# Side-chain replacements in a minibinder against a gentisate 1,2-dioxygenase cupin domain

Target, the cupin type-1 domain of gentisate 1,2-dioxygenase from Haloferax sp.: QTLRQRAENDDPDPHDGYSLSYVNPATGQPPLFPTMSFRAQLLQEETDPHFHNAVDAYFVIEGEGATHVGDDVLEWSERDIFVIPPDEIHHHDPDGEAILLGMTDRPVFEAFNFYAEAEP

Starting minibinder, 94 residues: NKENEKVVQKIIDALKKDLRKAKKEKNKIKSILLTMYILMLYSRILYLFAVKNGSDKVFLFLYKLDDGDNDEVDLEVQIVNVSPVAVRRRRALQ

Predicted starting complex, target first:
Amino acid sequence: QTLRQRAENDDPDPHDGYSLSYVNPATGQPPLFPTMSFRAQLLQEETDPHFHNAVDAYFVIEGEGATHVGDDVLEWSERDIFVIPPDEIHHHDPDGEAILLGMTDRPVFEAFNFYAEAEP
Amino acid sequence: NKENEKVVQKIIDALKKDLRKAKKEKNKIKSILLTMYILMLYSRILYLFAVKNGSDKVFLFLYKLDDGDNDEVDLEVQIVNVSPVAVRRRRALQ
């Protein structure tokens, strides 16, 4: 419900769609854990390509679609888990609408000021 | 560094043990999170190994979360889903 309300009111992130981060209640901030963060993401359209030095892992809560990693295509559906390795150009192409649970080790890289992200 | 590799393998083995326990307790959320974390660690390890050996190989994971009796992550099936044509040159980013 909340993700869909955001979709009605806000523009999507070009790489991540609409997302809500799980926050640590003690800090009020993501990440939920010191070394990784979690997000629920609603994808309604094909995202723009990007790459970064953090690993992304996704669990498909609802829907189906594809994720392009370099020249390869990962076709996923409900209850699949897929992982995007570091420094690979990728984007998501949902078939209609999809909801993903995302996990990333980005907080490790941010703690050392090493996080890097770019577009091709 | 062989010592770092041993520490990482210990962590993975402990996570696999926790995953088996979570599956026995029918804790679906914990099982999903542990599977995701184990696969992230494998992806990071394989990436670092490829860099150390000067390889452009890229390993992609796609895994159907099994609701059957399988208590172990089948890495050989997931590795077969990673195509050799995924080999890329990183140097173009510099």

The site was a largely hydrophobic face of the target's strands, including A57, F59, I81, V83 and M103, bordered by its charged R79, D80, D87, E88 and D105. Binder helix 2 lay across this face, strand 1 paired with the target backbone at I81 and V83, and helix 3 reached the acidic target loop carrying D87 and E88.

All structures and binding effects described here were model predictions, and experiments might show otherwise. Each design was made from, and compared with, the best one up to that point, termed the template.

## The paired strand and the periphery

Introduced into the binder, S83Y gave a predicted affinity that was conserved. Neither serine nor tyrosine made a lasting contact from this loop position, so the added ring apparently had nothing to rest against. The starting design remained the template.

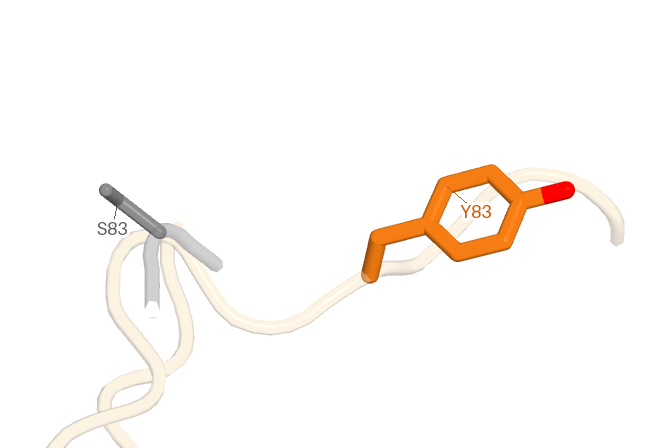
Binder S83Y, with the old binder overlaid on the new pose, the old side chain in gray and the new in orange; target residues, blue in close-ups, were too distant to be drawn. Throughout, dashed lines are the polar contacts of just the one model drawn; the discussion ignores those that don't recur across predictions.

For the Y63M+R88Y variant, binding to the target probably persisted unchanged. In strand 1, M63 kept the hydrogen bond to target I81, as expected of a bond between backbones. In helix 3, Y88 gave up the salt bridge from R88 to target E88 without evident net cost. Neither replacement was kept.

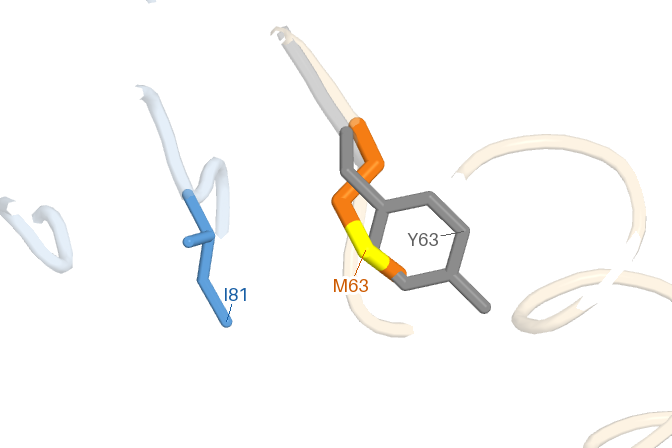
Binder Y63M beside target I81.

## Helix 2 and its surroundings

With R44K+F59I introduced, the computed affinity of the binder fell, and the pair was discarded. R44 in helix 2 had formed a salt bridge with target D105, hydrogen-bonded to the backbone of target N53 and rested against target V55, P86 and F109. F59 in strand 1 had only grazed target P85. The variant could not be placed reliably, so its contacts were unknown. Lysine may have failed to reproduce the several interactions of arginine's broad guanidinium group, although an effect of F59I was not excluded.

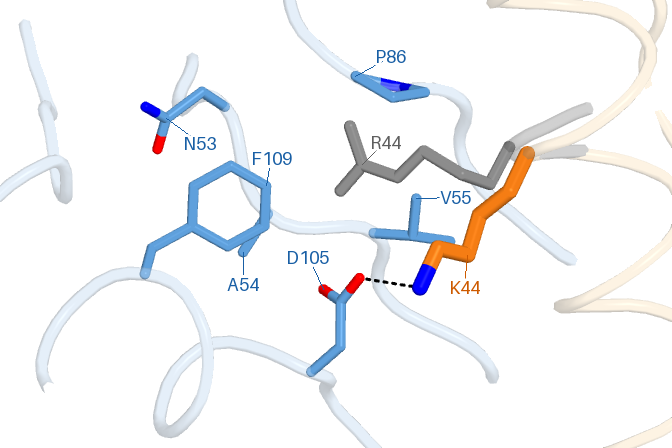
Binder R44K with target N53, V55, P86, D105 and F109.

M40I+L65M was examined next, and modelled binding was enhanced. In helix 2, I40 retained methionine's contacts with target V55, A57, M103 and D105 while exchanging target T104 for M36. In the loop after strand 1, M65 kept the backbone bond to target R79 and additionally reached target F59 and I81. Both side chains plausibly suited the hydrophobic face, but their contributions were not separated. This design became the template.

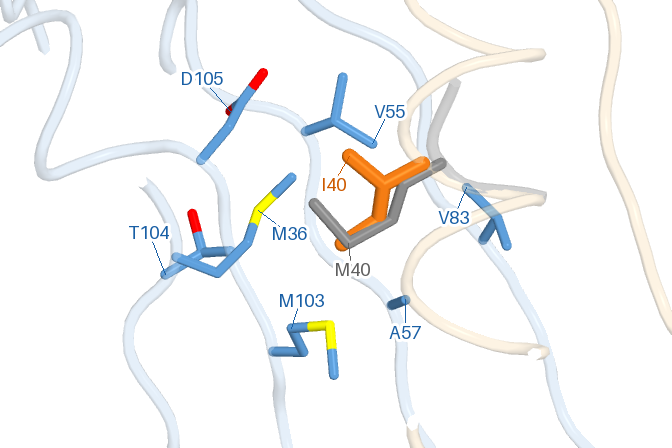
Binder M40I among target M36, V55, A57, M103, T104 and D105.

The L33V+K64D form was predicted to grip the target less tightly and was set aside. L33 in helix 2 had touched target F33, F38 and M103, of which the shorter valine reached only F38. K64 in strand 1 had hydrogen-bonded to target S77 and E78 and formed a salt bridge with target D80, whereas aspartate put a like charge beside that carboxylate. Reduced packing, repulsion or both could have been responsible.

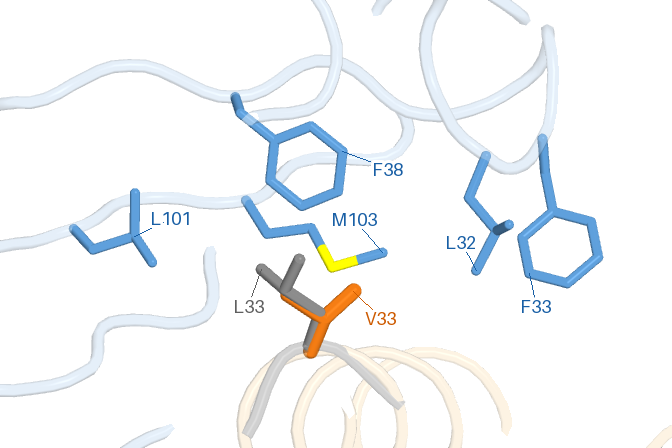
Binder L33V with target L32, F33, F38, L101 and M103.

Y37N+K64R+R90K likely made a poorer binder than the template and was not carried forward. The ring of Y37 in helix 2 had lain against target L32, F33 and M36, a nonpolar patch that the small, polar asparagine scarcely reached. R64 preserved lysine's charge but only brushed target R79 and D80. Position 90 in helix 3 had no persistent contact with either side chain, which pointed to the other replacements as likelier causes.

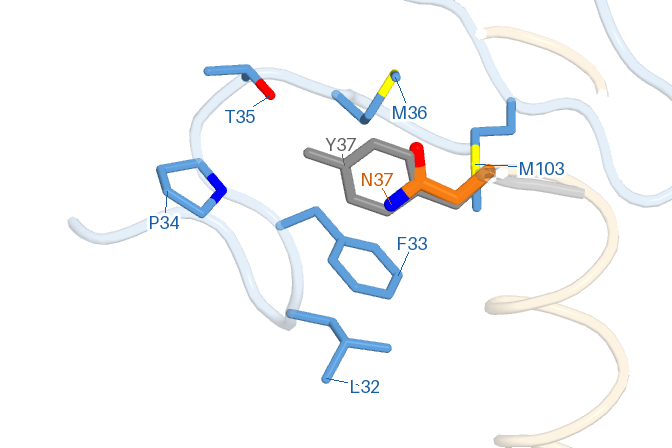
Binder Y37N near target L32, F33, M36 and M103.

## The strand face and its edges

When introduced into the binder, I32T+V58T+V82A gave a slightly improved predicted affinity. T32 in helix 2 still met target F59, as isoleucine had. T58 in strand 1 kept valine's contact with target E88 and added a hydrogen bond to it, along with packing against target P85. Loop residue 82 went from no lasting contact to a marginal one with target E88, and neighbouring binder S83 gained hydrogen bonds to the same glutamate. Hydroxyl groups may have suited this acidic edge, although no single replacement could be credited. All three entered the template.

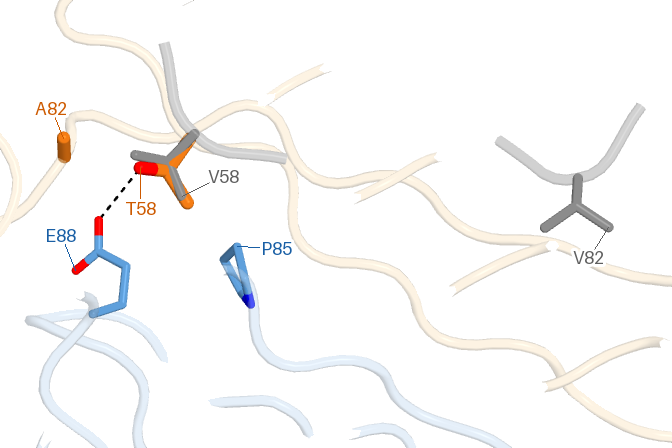
Binder V58T and V82A with target P85 and E88.

Binding of the Y37F+I79V variant probably stayed as it was, and the template was retained. F37 kept tyrosine's contacts with target F33 and M36 and also touched target M103, while position 79 in strand 2 stayed out of the interface. Together with the asparagine variant, this suggested that the ring at binder position 37 mattered more than its hydroxyl.

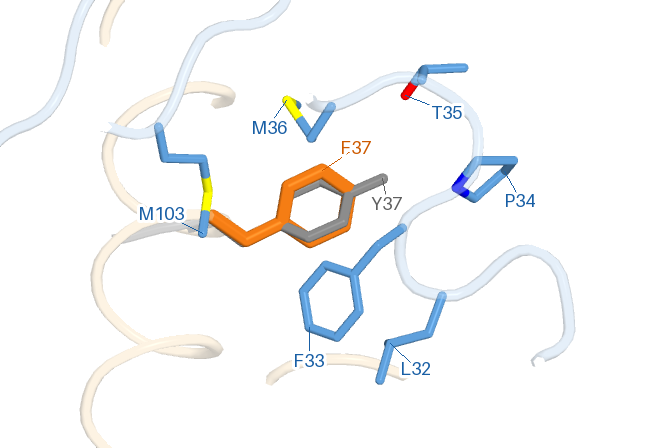
Binder Y37F near target L32, F33, M36 and M103.

With F61Q+L62W+M65Y introduced, the modelled affinity fell. In strand 1, Q61 preserved the backbone bond and packing with target V83. W62 packed against target E75 and bonded to its backbone, where leucine had made only glancing contacts. Y65 hydrogen-bonded to target R79 and D80 but lost methionine's contact with target I81. The new polar bonds may not have compensated for poorer hydrophobic cover of target I81 and V83, though the contacts did not settle the cause. These replacements were dropped.

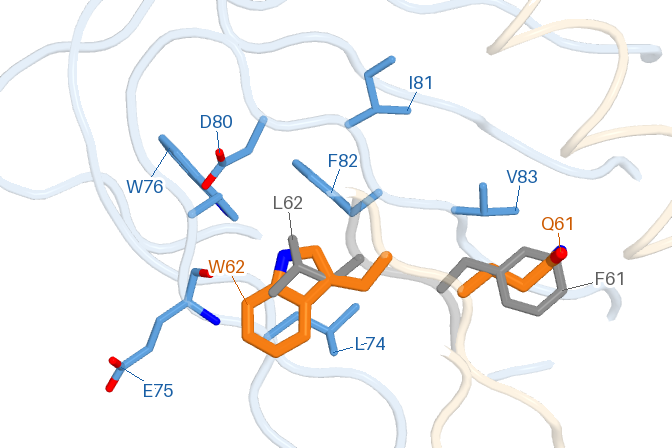
Binder L62W and F61Q with target L74, E75, D80, I81, F82 and V83.

## Along helix 2

Y47L was examined alone, and predicted binding was greatly diminished. Tyrosine had rested on target P86 and hydrogen-bonded to target D87. Leucine kept the proline contact but had no side-chain donor for the aspartate, and the bonds from binder S83 to target E88 also disappeared. A ring tipped with a hydroxyl thus appeared well matched to a proline followed by an acid. Y47 was retained.

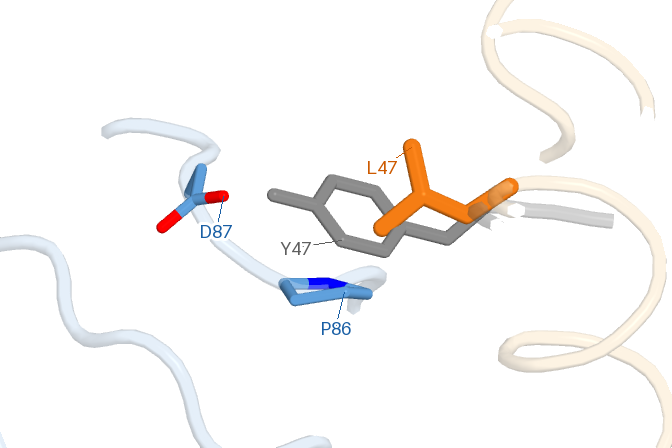
Binder Y47L beside target P86 and D87.

The I29T form was computed to grip the target slightly more tightly and became the template. Neither residue made a stable target contact from this position early in helix 2, so the contacts did not explain the small gain.

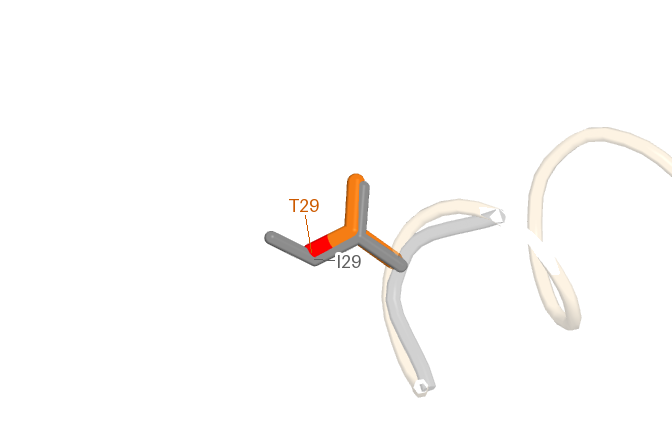
Binder I29T, with no target residue near enough to be drawn.

E25V+T35R likely made a far better binder than the template. Loop position 25 had no lasting contact before or after. In helix 2, T35 had packed against target I81, which R35 only skimmed. Elsewhere, binder L39, I40 and M65 gained contacts with target I81, T104 and F59, respectively. The binder may have settled more closely onto the hydrophobic face, but the replaced residues' own contacts did not account for so large a change. Both replacements were carried forward.

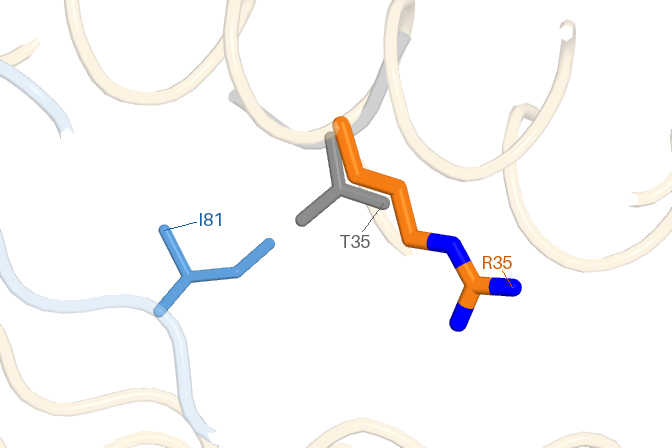
Binder T35R beside target I81.

## Helix 3 and the acidic loop

Introduced into helix 3, V85P+A86V left the expected affinity about the same. P85 lost valine's contact with target F51, while V86 took up that ring in place of alanine's contacts with target D87 and E88. The hydrogen bond from binder T58 to target E88 and the salt bridge from binder R89 to target D87 were also lost, suggesting that neither was essential. The template was unchanged.

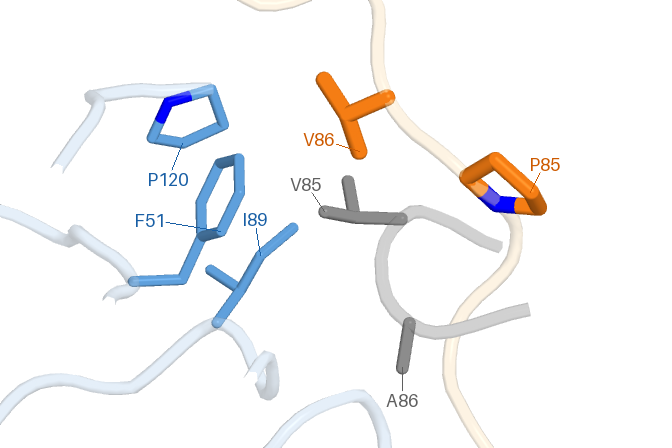
Binder A86V and V85P with target F51, I89 and P120, the old binder overlaid on the new pose.

For the Q78F+A86H variant, binding probably remained at the template's level. In strand 2, F78 packed against target L74, which glutamine had hardly reached. H86 added a contact with target F51 and hydrogen bonds to the backbone of target D87 and E88. Binder T58 and S83 meanwhile lost hydrogen bonding to target E88, which may have offset the gains. The pair was not adopted.

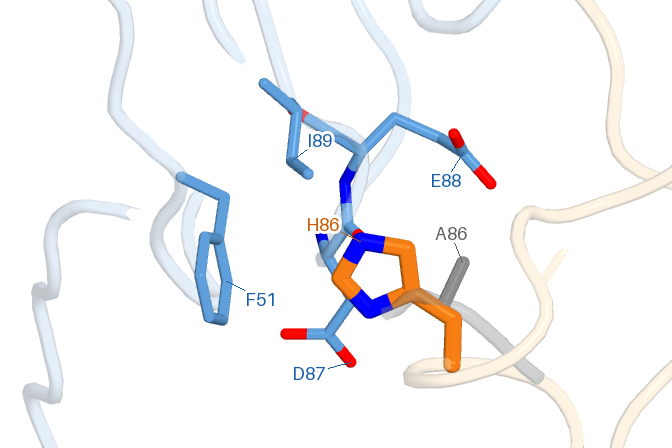
Binder A86H with target F51, D87, E88 and I89.

With K64N+R89Y introduced, the predicted affinity held steady, and the template stood. N64 replaced the salt bridge to target D80 with a hydrogen bond. In helix 3, Y89 lay against target F51 and D87 as arginine had, but without the salt bridge. Neutral polar residues therefore seemed acceptable beside these acids.

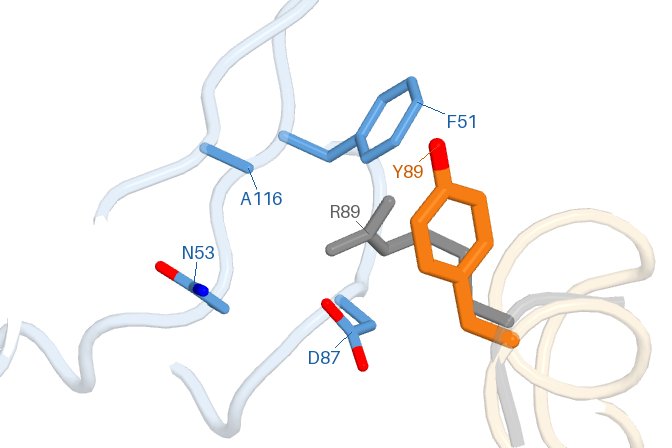
Binder R89Y with target F51, N53, D87 and A116.

## The interface as a whole

The best design carried E25V+I29T+I32T+T35R+M40I+V58T+L65M+V82A. It was predicted to bind far better than the starting design, and its interface was modelled with confidence.

Final sequence: NKENEKVVQKIIDALKKDLRKAKKVKNKTKSTLLRMYILILYSRILYLFAVKNGSDKTFLFLYKMDDGDNDEVDLEVQIVNASPVAVRRRRALQ

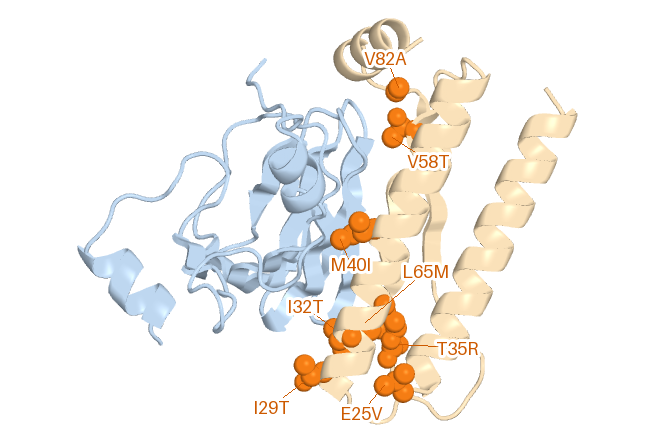
The final complex, with the target in pale blue, the binder in pale orange and side chains differing from the start as orange spheres.

The predictions favored a binder that covered the target's hydrophobic face with L33, M36, L39 and I40 of helix 2, an aromatic ring at 37 and methionine at 65. Binder F61 and Y63 supplied backbone pairing, which methionine at 63 also maintained. At the rim, the clearest preference was for binder Y47 against target P86 and D87. Binder R44 beside target D105 also appeared important, though it was replaced only as part of a pair. Binder V25 with R35, and more modestly T29 and the group of T32, T58 and A82, were favored for less certain reasons, while helix 3 tolerated varied side chains.

The predictions disfavored leucine at binder position 47 most clearly. On the evidence of combined replacements, they also argued against smaller side chains at 33 and 37, lysine at 44, aspartate or arginine at 64, and a polar residue at 61 together with bulky aromatics at 62 and 65. Preserving hydrophobic packing and the polar anchors of helix 2 was favored over simply adding hydrogen bonds at the periphery.